# A nanobody against an RNA-binding S4 domain protein

The target was an S4 domain-containing protein from the Roseobacteraceae, a family of bacteria; S4 domains are small RNA-binding modules. The sequence used may represent only one domain of the protein.

Target sequence: MTDSSGIPSMRIDKWLWHARFFKTRGRASEIAGSGGLRVNGARISKPAHLVRVGDVLTFQQERQTRIVEITRMTERRGPAPEAQSAYIDCSPEPVHDPGAPQSLPGRPDKKQRRQARQSGLGRLE

The binder was a nanobody (VHH) of 114 residues.

Starting sequence: QVQLQESGGGLVQAGGSLRLSCAASGSTIENRWAGWYRQAPGKQREFVAISKNTRINYAGSVKGRFTISRDNAKNTVYLQMNSLEPEDTAVYYCNVLMDYRHYWGQGTQVTVSA

The two are predicted to dock like this:
């Protein structure tokens, strides 16, 4: 709870959950406490770490690196469009990895430009 | 550390156009998010536009009027601002996302008169 300049802030685990990066607040807390989350380049270890508009978050989601800039504090976990309005997605593009496992089921109908197909490759993502 | 130098600001009448430039030195902007934010007097700094390779994001208030582009060979990012309105009056800051942090220029004033 900040106030020295009146800039709004909230716990990072709550924001991550509201913005729909994780399905439950408990999972968001696990990630924020795991040491795998960075805020403005600095690793954090507490799920209660406060974030504010302009902060850049780096973390793993389903084996994908996410880099996002917070543009709005959230009041609730709302529908996906509302959640998406709370940040700018600065994540890296998926890389064409020639060593990527051929875990596609034998014969893909379409080349792998689909995020949904990539994230649906079982536990690889 | 990257250093950023903006240019191209000035006074323009409503409906007019300006093109801002931001020359980066000390590090390349290739493969990095770079873009523009603005701050009007008495308001918080707000996002305008940011790009990396083929990915571009615009603030809703400028979409369709402003165009971000870049020239990696000159290590420079541009903002073409068309159909300017008085509400676009602000200091415009160049920005690069590097080491997961924003780096800022000193800003260039854009003033749009009625």
């Amino acid at each position: 709870m900040t106030d020295s300049s009146g800039i709004p802030s909230m716990r990072i685990d709550k924001w991550l959950w509201h913005a729909r990066f994780f399905k439950t607040r408990g999972r968001a807390s696990e990630i924020a406490g795991s040491g795998g989350l960075r805020v403005n380049g600095a690793r954090i270890s507490k799920p209660a770490h406060l974030v504010r508009v302009g902060d850049v978050l780096t973390f793993q989601q389903e084996r994908q690196t996410r880099i996002v800039e917070i543009t709005r504090m959230t009041e609730r976990r709302g529908p996906a469009p509302e959640a998406q309005s709370a940040y700018i997605d600065c994540s890296p593009e998926p890389v064409h990895d020639p060593g990527a496992p051929q875990s596609l089921p034998g014969r893909p109908d379409k080349k792998q430009r689909r995020q949904a197909r990539q994230s649906g490759l079982g536990r690889l993502e | 550390q990257v250093q950023l130098q903006e240019s191209g600001g000035g006074l323009v009448q409503a409906g007019g156009s300006l093109r801002l430039s931001c020359a980066a030195s000390g590090s390349t902007i290739e493969n990095r998010w770079a873009g523009w934010y603005r701050q009007a007097p008495g308001k918080q700094r707000e996002f305008v536009a940011i790009s990396k390779n083929t990915r571009i994001n615009y603030a809703g208030s400028v979409k369709g009027r402003f165009t971000i582009s870049r020239d990696n060979a000159k290590n420079t990012v541009y903002l073409q601002m068309n159909s300017l309105e008085p509400e676009d009056t602000a200091v415009y800051y160049c920005n690069v996302l590097m080491d997961y942090r924003h780096y800022w220029g000193q800003g260039t004033q854009v003033t749009v008169s009625a």

The site on the target consisted of strands and their adjoining loops. The strands presented the nonpolar V56, I67 and I88 alongside T58 and the acidic E69, while the loops contributed N40, G41, C90, S91 and E93, among others.

The starting nanobody met this surface with its framework and all three complementarity-determining regions (CDRs). Residues are numbered sequentially along each chain, without an antibody scheme. All structures and binding effects described here were computed rather than measured. Each variant was made from, and compared with, the current lead, meaning the best design up to that point.

## W33Y/I50L/D99T

Predictions indicated that W33Y/I50L/D99T might render the binder far less potent at binding than the starting design. In CDR1, W33 had rested on target C90 and hydrogen-bonded to its backbone, whereas binder I50 and D99 had only grazed target I88 and G41, respectively. The variant could not be placed reliably on the target. Loss of the indole's contacts is a plausible cause, but the three substitutions were not tested separately.

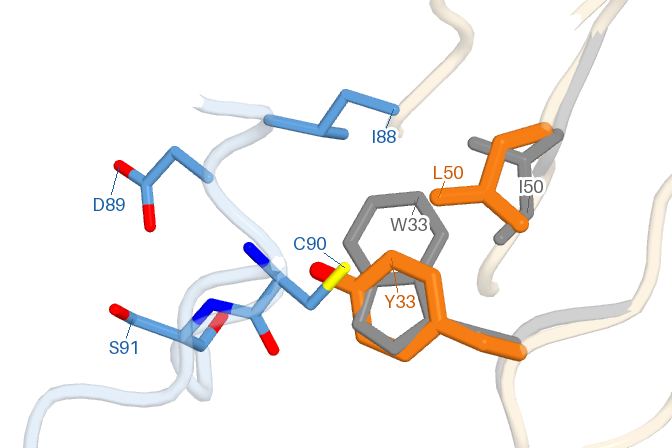
W33Y and I50L laid onto the earlier pose, with old side chains in gray, new ones in orange and target I88, D89, C90 and S91 in blue. Dashes in these pictures mark polar contacts in a single prediction; only those that persist from model to model count as bonds in the text.

## Y100L

The Y100L variant's predicted affinity for the target decreased. In CDR3, Y100 had lain against target T58 and I67, and with leucine no dependable binding geometry emerged. Leucine is shorter than tyrosine and may have covered these residues less well in this particular design.

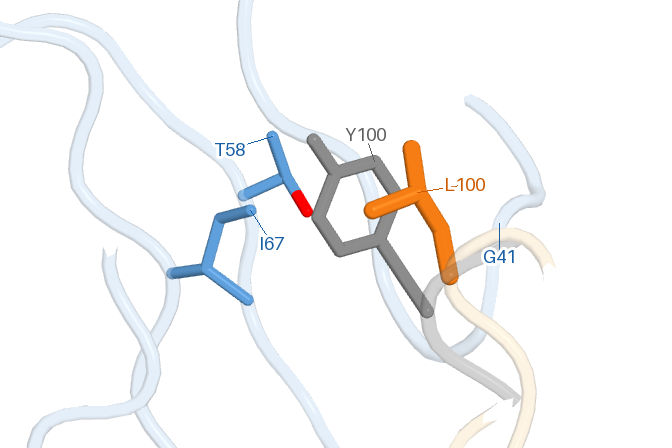
Y100L beside target G41, T58 and I67.

## L97F

Benchmarked against the current lead, still the starting design, L97F ranked lower for predicted binding. The binder's L97, in CDR3, had nestled against target V56 and C90, but the variant's placement was uncertain. Because phenylalanine is also hydrophobic, its greater size and rigid ring were the likelier problem.

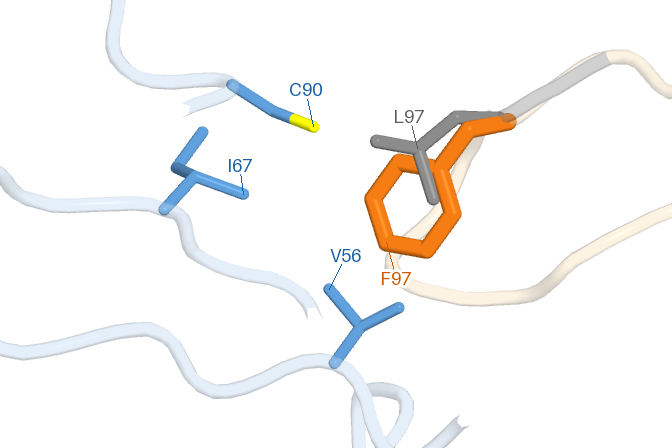
L97F superimposed on the earlier pose, with target V56, I67 and C90.

## T54N/R55L/Y100H

For T54N/R55L/Y100H, the computed verdict was an impaired binder. In CDR2, T54 had made no lasting contact, while R55 had hydrogen-bonded to the backbone of target S91 and leaned on target E93. A leucine side chain cannot donate that bond, and histidine offered target T58 and I67 a smaller ring than the binder's Y100 had. With no reliable structure for the variant, the loss could not be assigned to any one change.

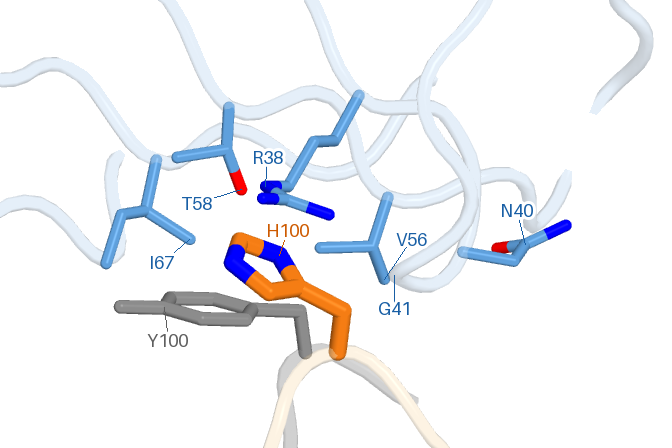
Y100H laid onto the earlier pose, near target N40, G41, T58 and I67.

## I50M

The model suggested that I50M left affinity lower than before. The CDR2 isoleucine had only brushed target I88, and the methionine variant found no convincing pose. So light a contact explains little, although the β-branched isoleucine may have helped to support the binder's local structure.

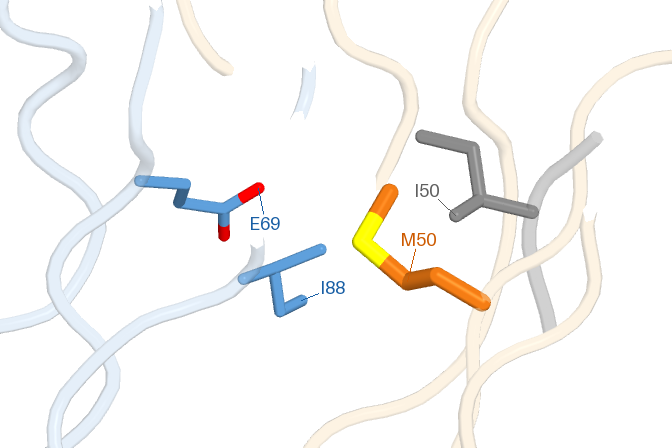
I50M with target E69 and I88.

## L97Y

Compared with the current lead, L97Y produced much looser predicted binding. The fit of binder L97 against target V56 and C90 gave way to an uncertain placement. Tyrosine fared worse than phenylalanine had, which suggests that a hydroxyl group on this nonpolar patch compounded the cost of the ring. The starting design remained the lead.

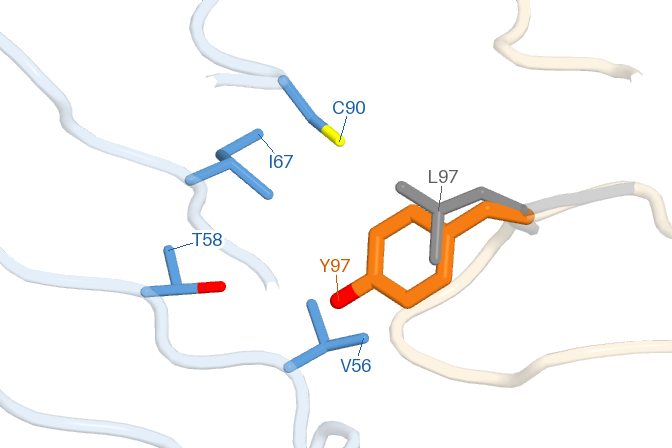
L97Y overlaid on the earlier pose, with target V56, T58, I67 and C90.

## Y100D

The calculations indicated that Y100D might make the binder far more potent at binding than the current lead. Where tyrosine had covered target T58 and I67, aspartate touched only T58 of the two, but its backbone formed a hydrogen bond with the backbone of target G41. That bond did not involve the carboxylate, so the substitution may have helped by letting CDR3 settle against the target loop. Y100D was carried forward.

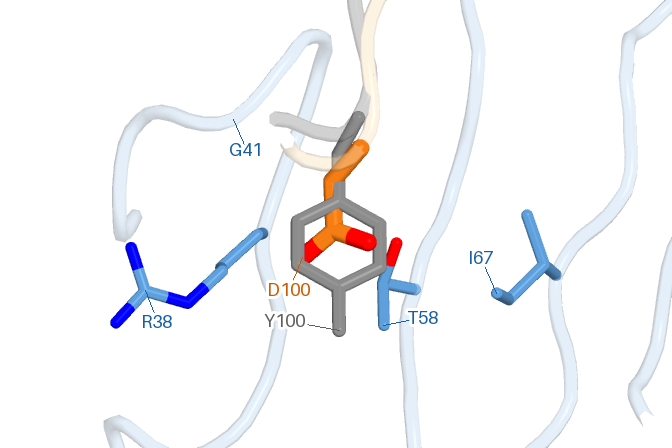
Y100D among target R38, G41, T58 and I67.

## R55K

With R55K, computed affinity fell below that of the new lead. There, binder R55 had hydrogen-bonded to the backbones of target D89 and S91. Lysine instead lay against target E93 and formed a salt bridge with it, and the binder shifted position. Positive charge alone was apparently insufficient; arginine's broad guanidinium group is better suited to spanning backbone carbonyls.

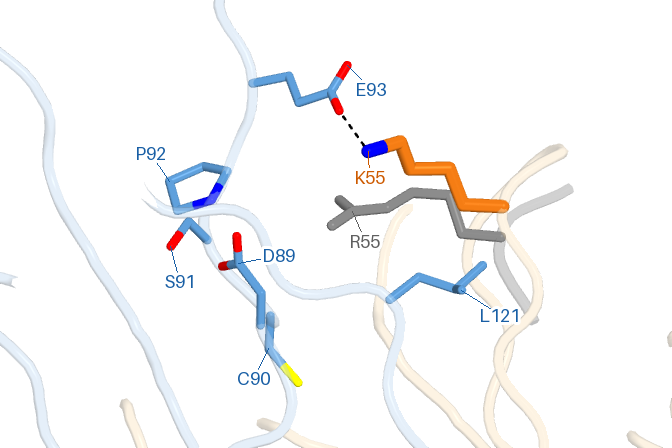
R55K beside the target stretch from D89 to E93.

## N57D

Set against the current lead, N57D ranked far lower for predicted binding. The CDR2 asparagine had made only glancing contact with target I88, and the variant had no well-defined pose. That contact does not account for so large a loss, but a new negative charge may have been unwelcome near acidic target residues such as D89.

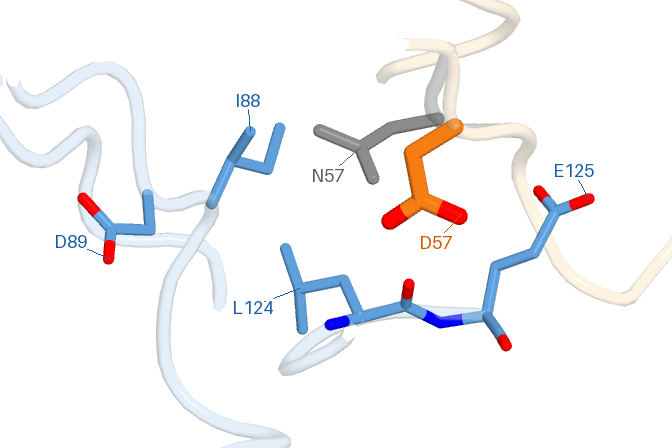
N57D laid onto the earlier pose, with target I88, D89, L124 and E125.

## I50V/R55Q/N57M

The predicted verdict on I50V/R55Q/N57M was a severely impaired binder. In the lead's CDR2, I50 had sat against target I88, N57 had skimmed the same residue, and R55 had bonded to the target backbone at D89 and S91. The variant, which could not be positioned with confidence, had a shorter side chain at 50 and no guanidinium at 55. Either could have contributed, and the effect of methionine at 57 remained unknown.

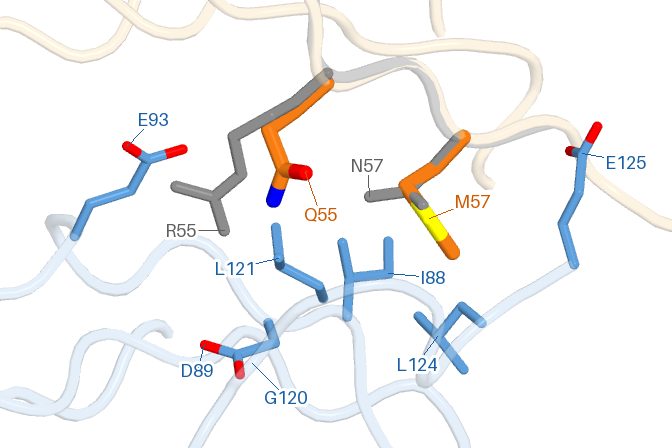
R55Q and N57M superimposed on the earlier pose, with target residues including I88, D89 and E93.

## N57K

According to the model, N57K left affinity higher than before. Lysine packed against target I88, which asparagine had scarcely reached. Its methylene chain can cover a nonpolar side chain, and its positive charge may have suited the acidic surroundings, although no salt bridge appeared. This reading also fits the opposite result with aspartate. N57K joined Y100D in the lead.

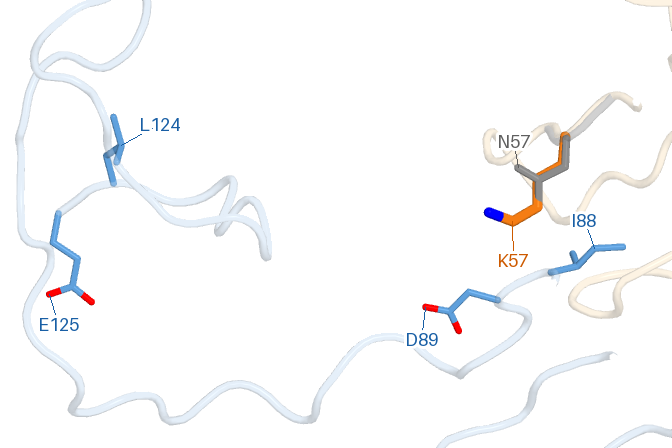
N57K with target I88, D89, L124 and E125.

## D100L

Relative to the current lead, D100L gave much looser modelled binding. Binder D100 had contacted target T58 and paired its backbone with that of target G41, whereas the leucine variant yielded no trustworthy pose. As in the starting design, introducing leucine here by itself seemed to leave CDR3 poorly seated.

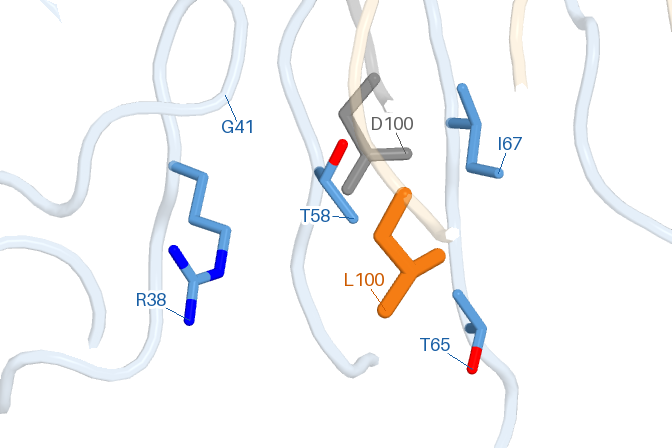
D100L near target R38, G41, T58, T65 and I67.

## E30I/D100L/H102F

Predictions suggested that E30I/D100L/H102F might render the binder more potent at binding than the current lead. Position 30, in CDR1, had no persistent target contact before or after. Binder L100 kept the backbone bond to target G41 and reached target I67 as well as T58. Further along CDR3, F102 lay on target V56 and E69 as histidine had, but without the hydrogen bond to E69.

The framework also gained contacts: its Y37 met target G54, its Q44 met target P8, and its R45 hydrogen-bonded to the backbone of target V53. Meanwhile, binder R55 lost its bond to target S91.

Since D100L alone had been strongly unfavorable, one or both of its companions must have changed the outcome. H102F is the likelier candidate because it lay in the interface, but no variant separated it from E30I. All three substitutions were carried forward.

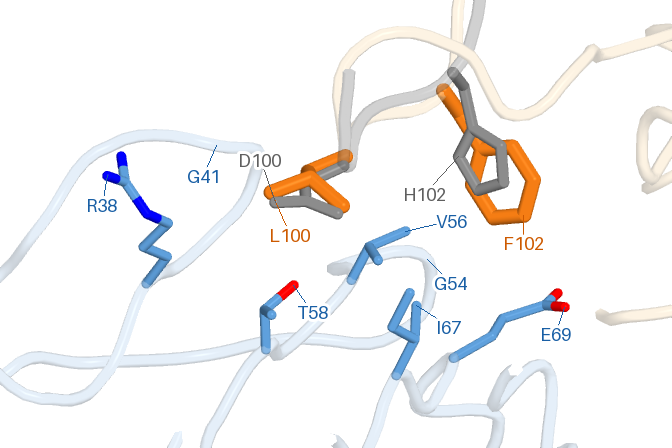
D100L and H102F with target residues including G41, V56, T58, I67 and E69.

## L97F

In this background, the L97F variant's predicted affinity decreased sharply. Binder L97 had still been resting on target V56 and C90, and phenylalanine again left the pose unresolved. The repeated result supported the inference that this spot accommodated a branched aliphatic group better than an aromatic ring.

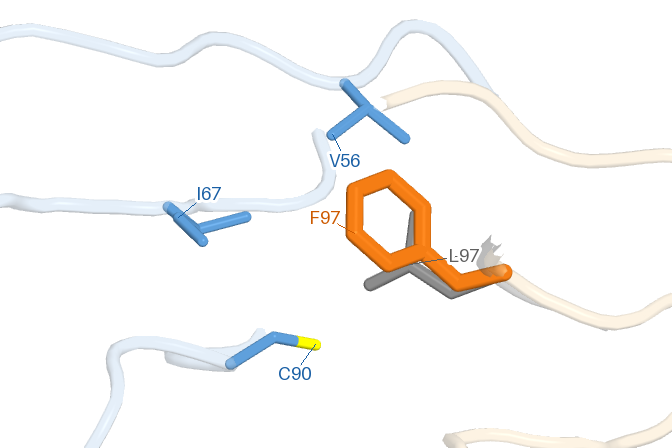
L97F laid onto the preceding lead's pose, beside target V56, I67 and C90.

## R55Y

Benchmarked against the current lead, R55Y ranked far lower for computed binding. Arginine's hydrogen bond to the backbone of target D89 disappeared, and tyrosine made only marginal contact with target I88. The binder moved, bringing its Y37 against target V53 and its I50 against target I88. These new contacts apparently did not make up for the loss of arginine's hold on the backbone.

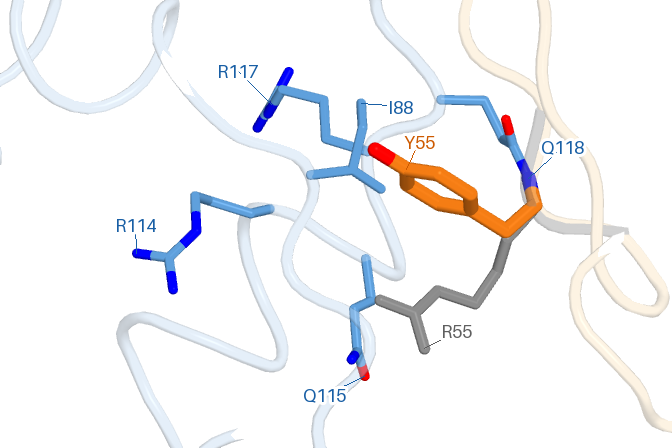
R55Y with the old binder laid onto the new pose, showing target I88, R114, Q115, R117 and Q118.

## F102Y

For F102Y, the model's verdict was a greatly impaired binder. Tyrosine preserved the contacts with target V56 and E69 and added a hydrogen bond to E69, but framework R45 lost its bond to the backbone of target V53. The earlier histidine at binder position 102 had likewise bonded to E69 in designs lacking the R45 bond. A polar group here may therefore have favored a slightly different seating, at the expense of the framework contact.

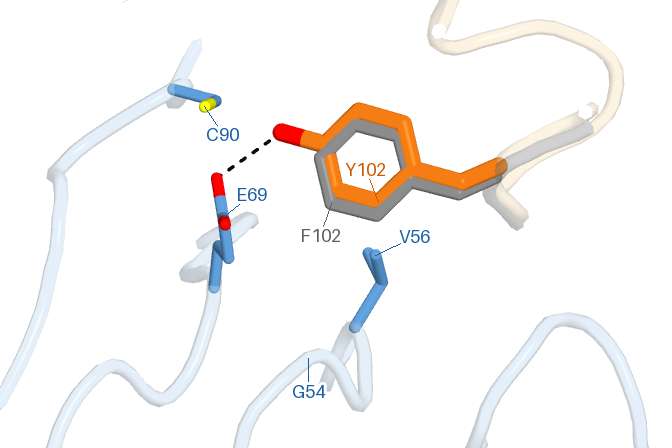
F102Y among target G54, V56, E69 and C90.

## R101D

The model suggested that R101D left affinity much lower than before. In CDR3, R101 had lain along target N40, and no reliable pose was found once it was replaced. Aspartate both shortened the side chain and reversed its charge, so either change might have been responsible.

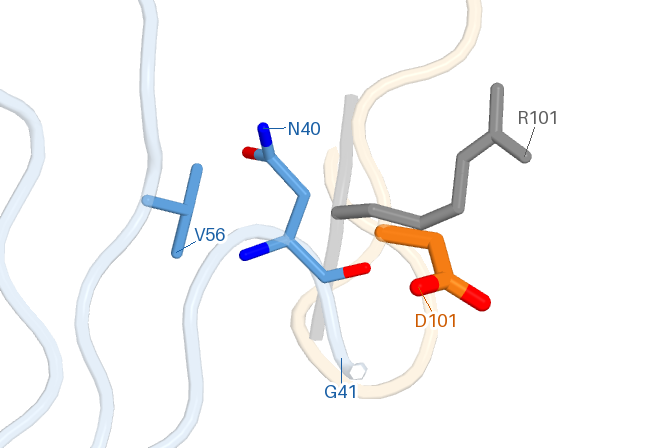
R101D overlaid on the earlier pose, with target N40, G41 and V56.

## R101L

Compared with the current lead, R101L produced far looser predicted binding. Again the arginine that had met target N40 was gone, and the binder's placement became uncertain. Because leucine is neutral, an added negative charge could not explain both results. Arginine's reach or positive charge probably mattered, although its modest contact did not reveal why the penalty was so large.

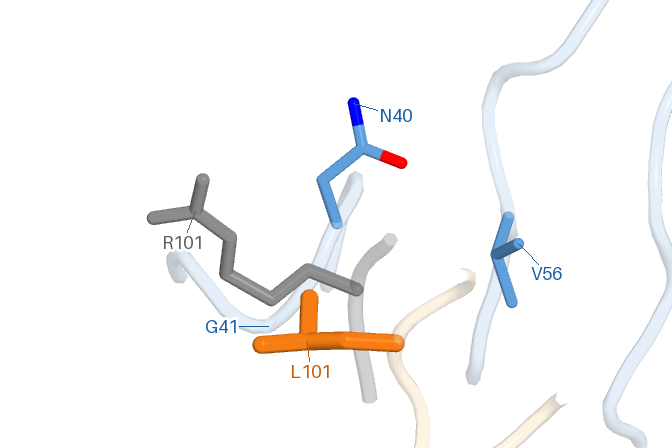
R101L beside target N40, G41 and V56.

## I30S/T54D/L100Y

The calculations indicated that I30S/T54D/L100Y might leave the binder less potent at binding than the current lead. Binder positions 30 and 54 had no stable target contact in either design. Tyrosine at 100 reproduced leucine's backbone bond to target G41 and its packing against target T58 and I67. The contacts thus offered no explanation for the decline, and the lead was retained.

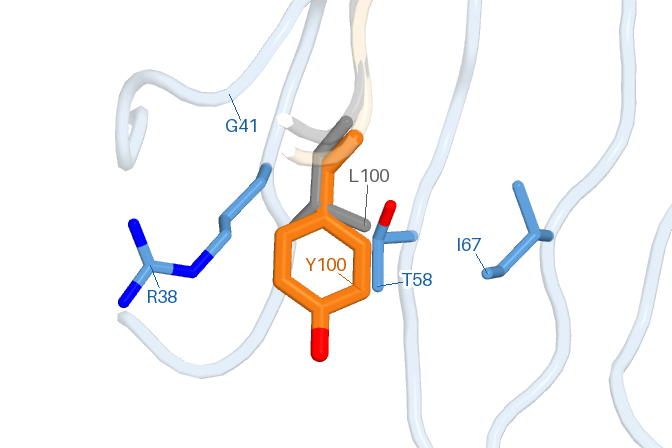
L100Y with target R38, G41, T58 and I67.

## The final design and what the target wants

The best design carried E30I/N57K/Y100L/H102F relative to the start, having reached leucine at position 100 by way of aspartate. It ranked far above the starting nanobody for predicted binding, and its interface was modelled with confidence.

Final sequence: QVQLQESGGGLVQAGGSLRLSCAASGSTIINRWAGWYRQAPGKQREFVAISKNTRIKYAGSVKGRFTISRDNAKNTVYLQMNSLEPEDTAVYYCNVLMDLRFYWGQGTQVTVSA

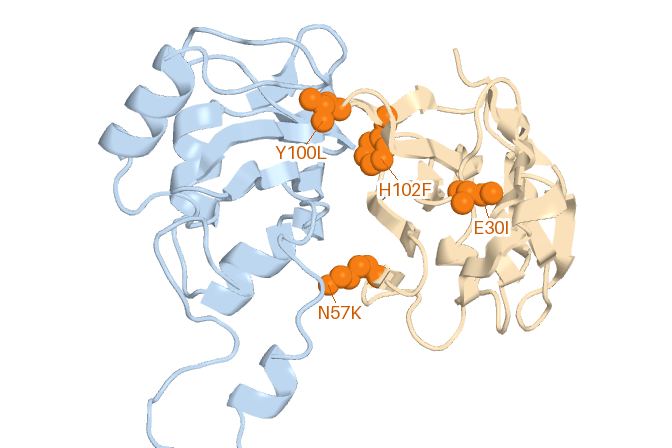
The whole final complex, with the target in pale blue, the binder in pale orange and the side chains that differ from the start as orange spheres.

The predictions favor a CDR3 that covers the target's strands with well-fitted nonpolar side chains: leucine at 97 against target V56 and C90, and phenylalanine at 102 against target V56 and E69. They also favor a backbone hydrogen bond between binder position 100 and target G41. Aspartate, leucine and tyrosine could each support that bond in some background, and leucine was preferred only in the company of E30I/H102F.

Around this core, the predictions favor long, basic side chains on the binder: arginine at 55 for the backbone of target D89, lysine at 57 for target I88, and arginine at 101 for target N40. Binder W33 on target C90 and the framework complete the modelled interface, with Y37 hydrogen-bonded to target E69, Q44 against target P8, R45 bonded to the backbone of target V53, and F47 covering target T71 and I88.

The binder changes that the predictions disfavor are aromatic rings at 97, tyrosine at 102, aspartate at 57, methionine at 50 and replacement of arginine at 55 or 101. A new salt bridge or hydrogen bond is no assurance of better predicted binding on this surface, particularly when an existing bond to the target's backbone is lost along the way.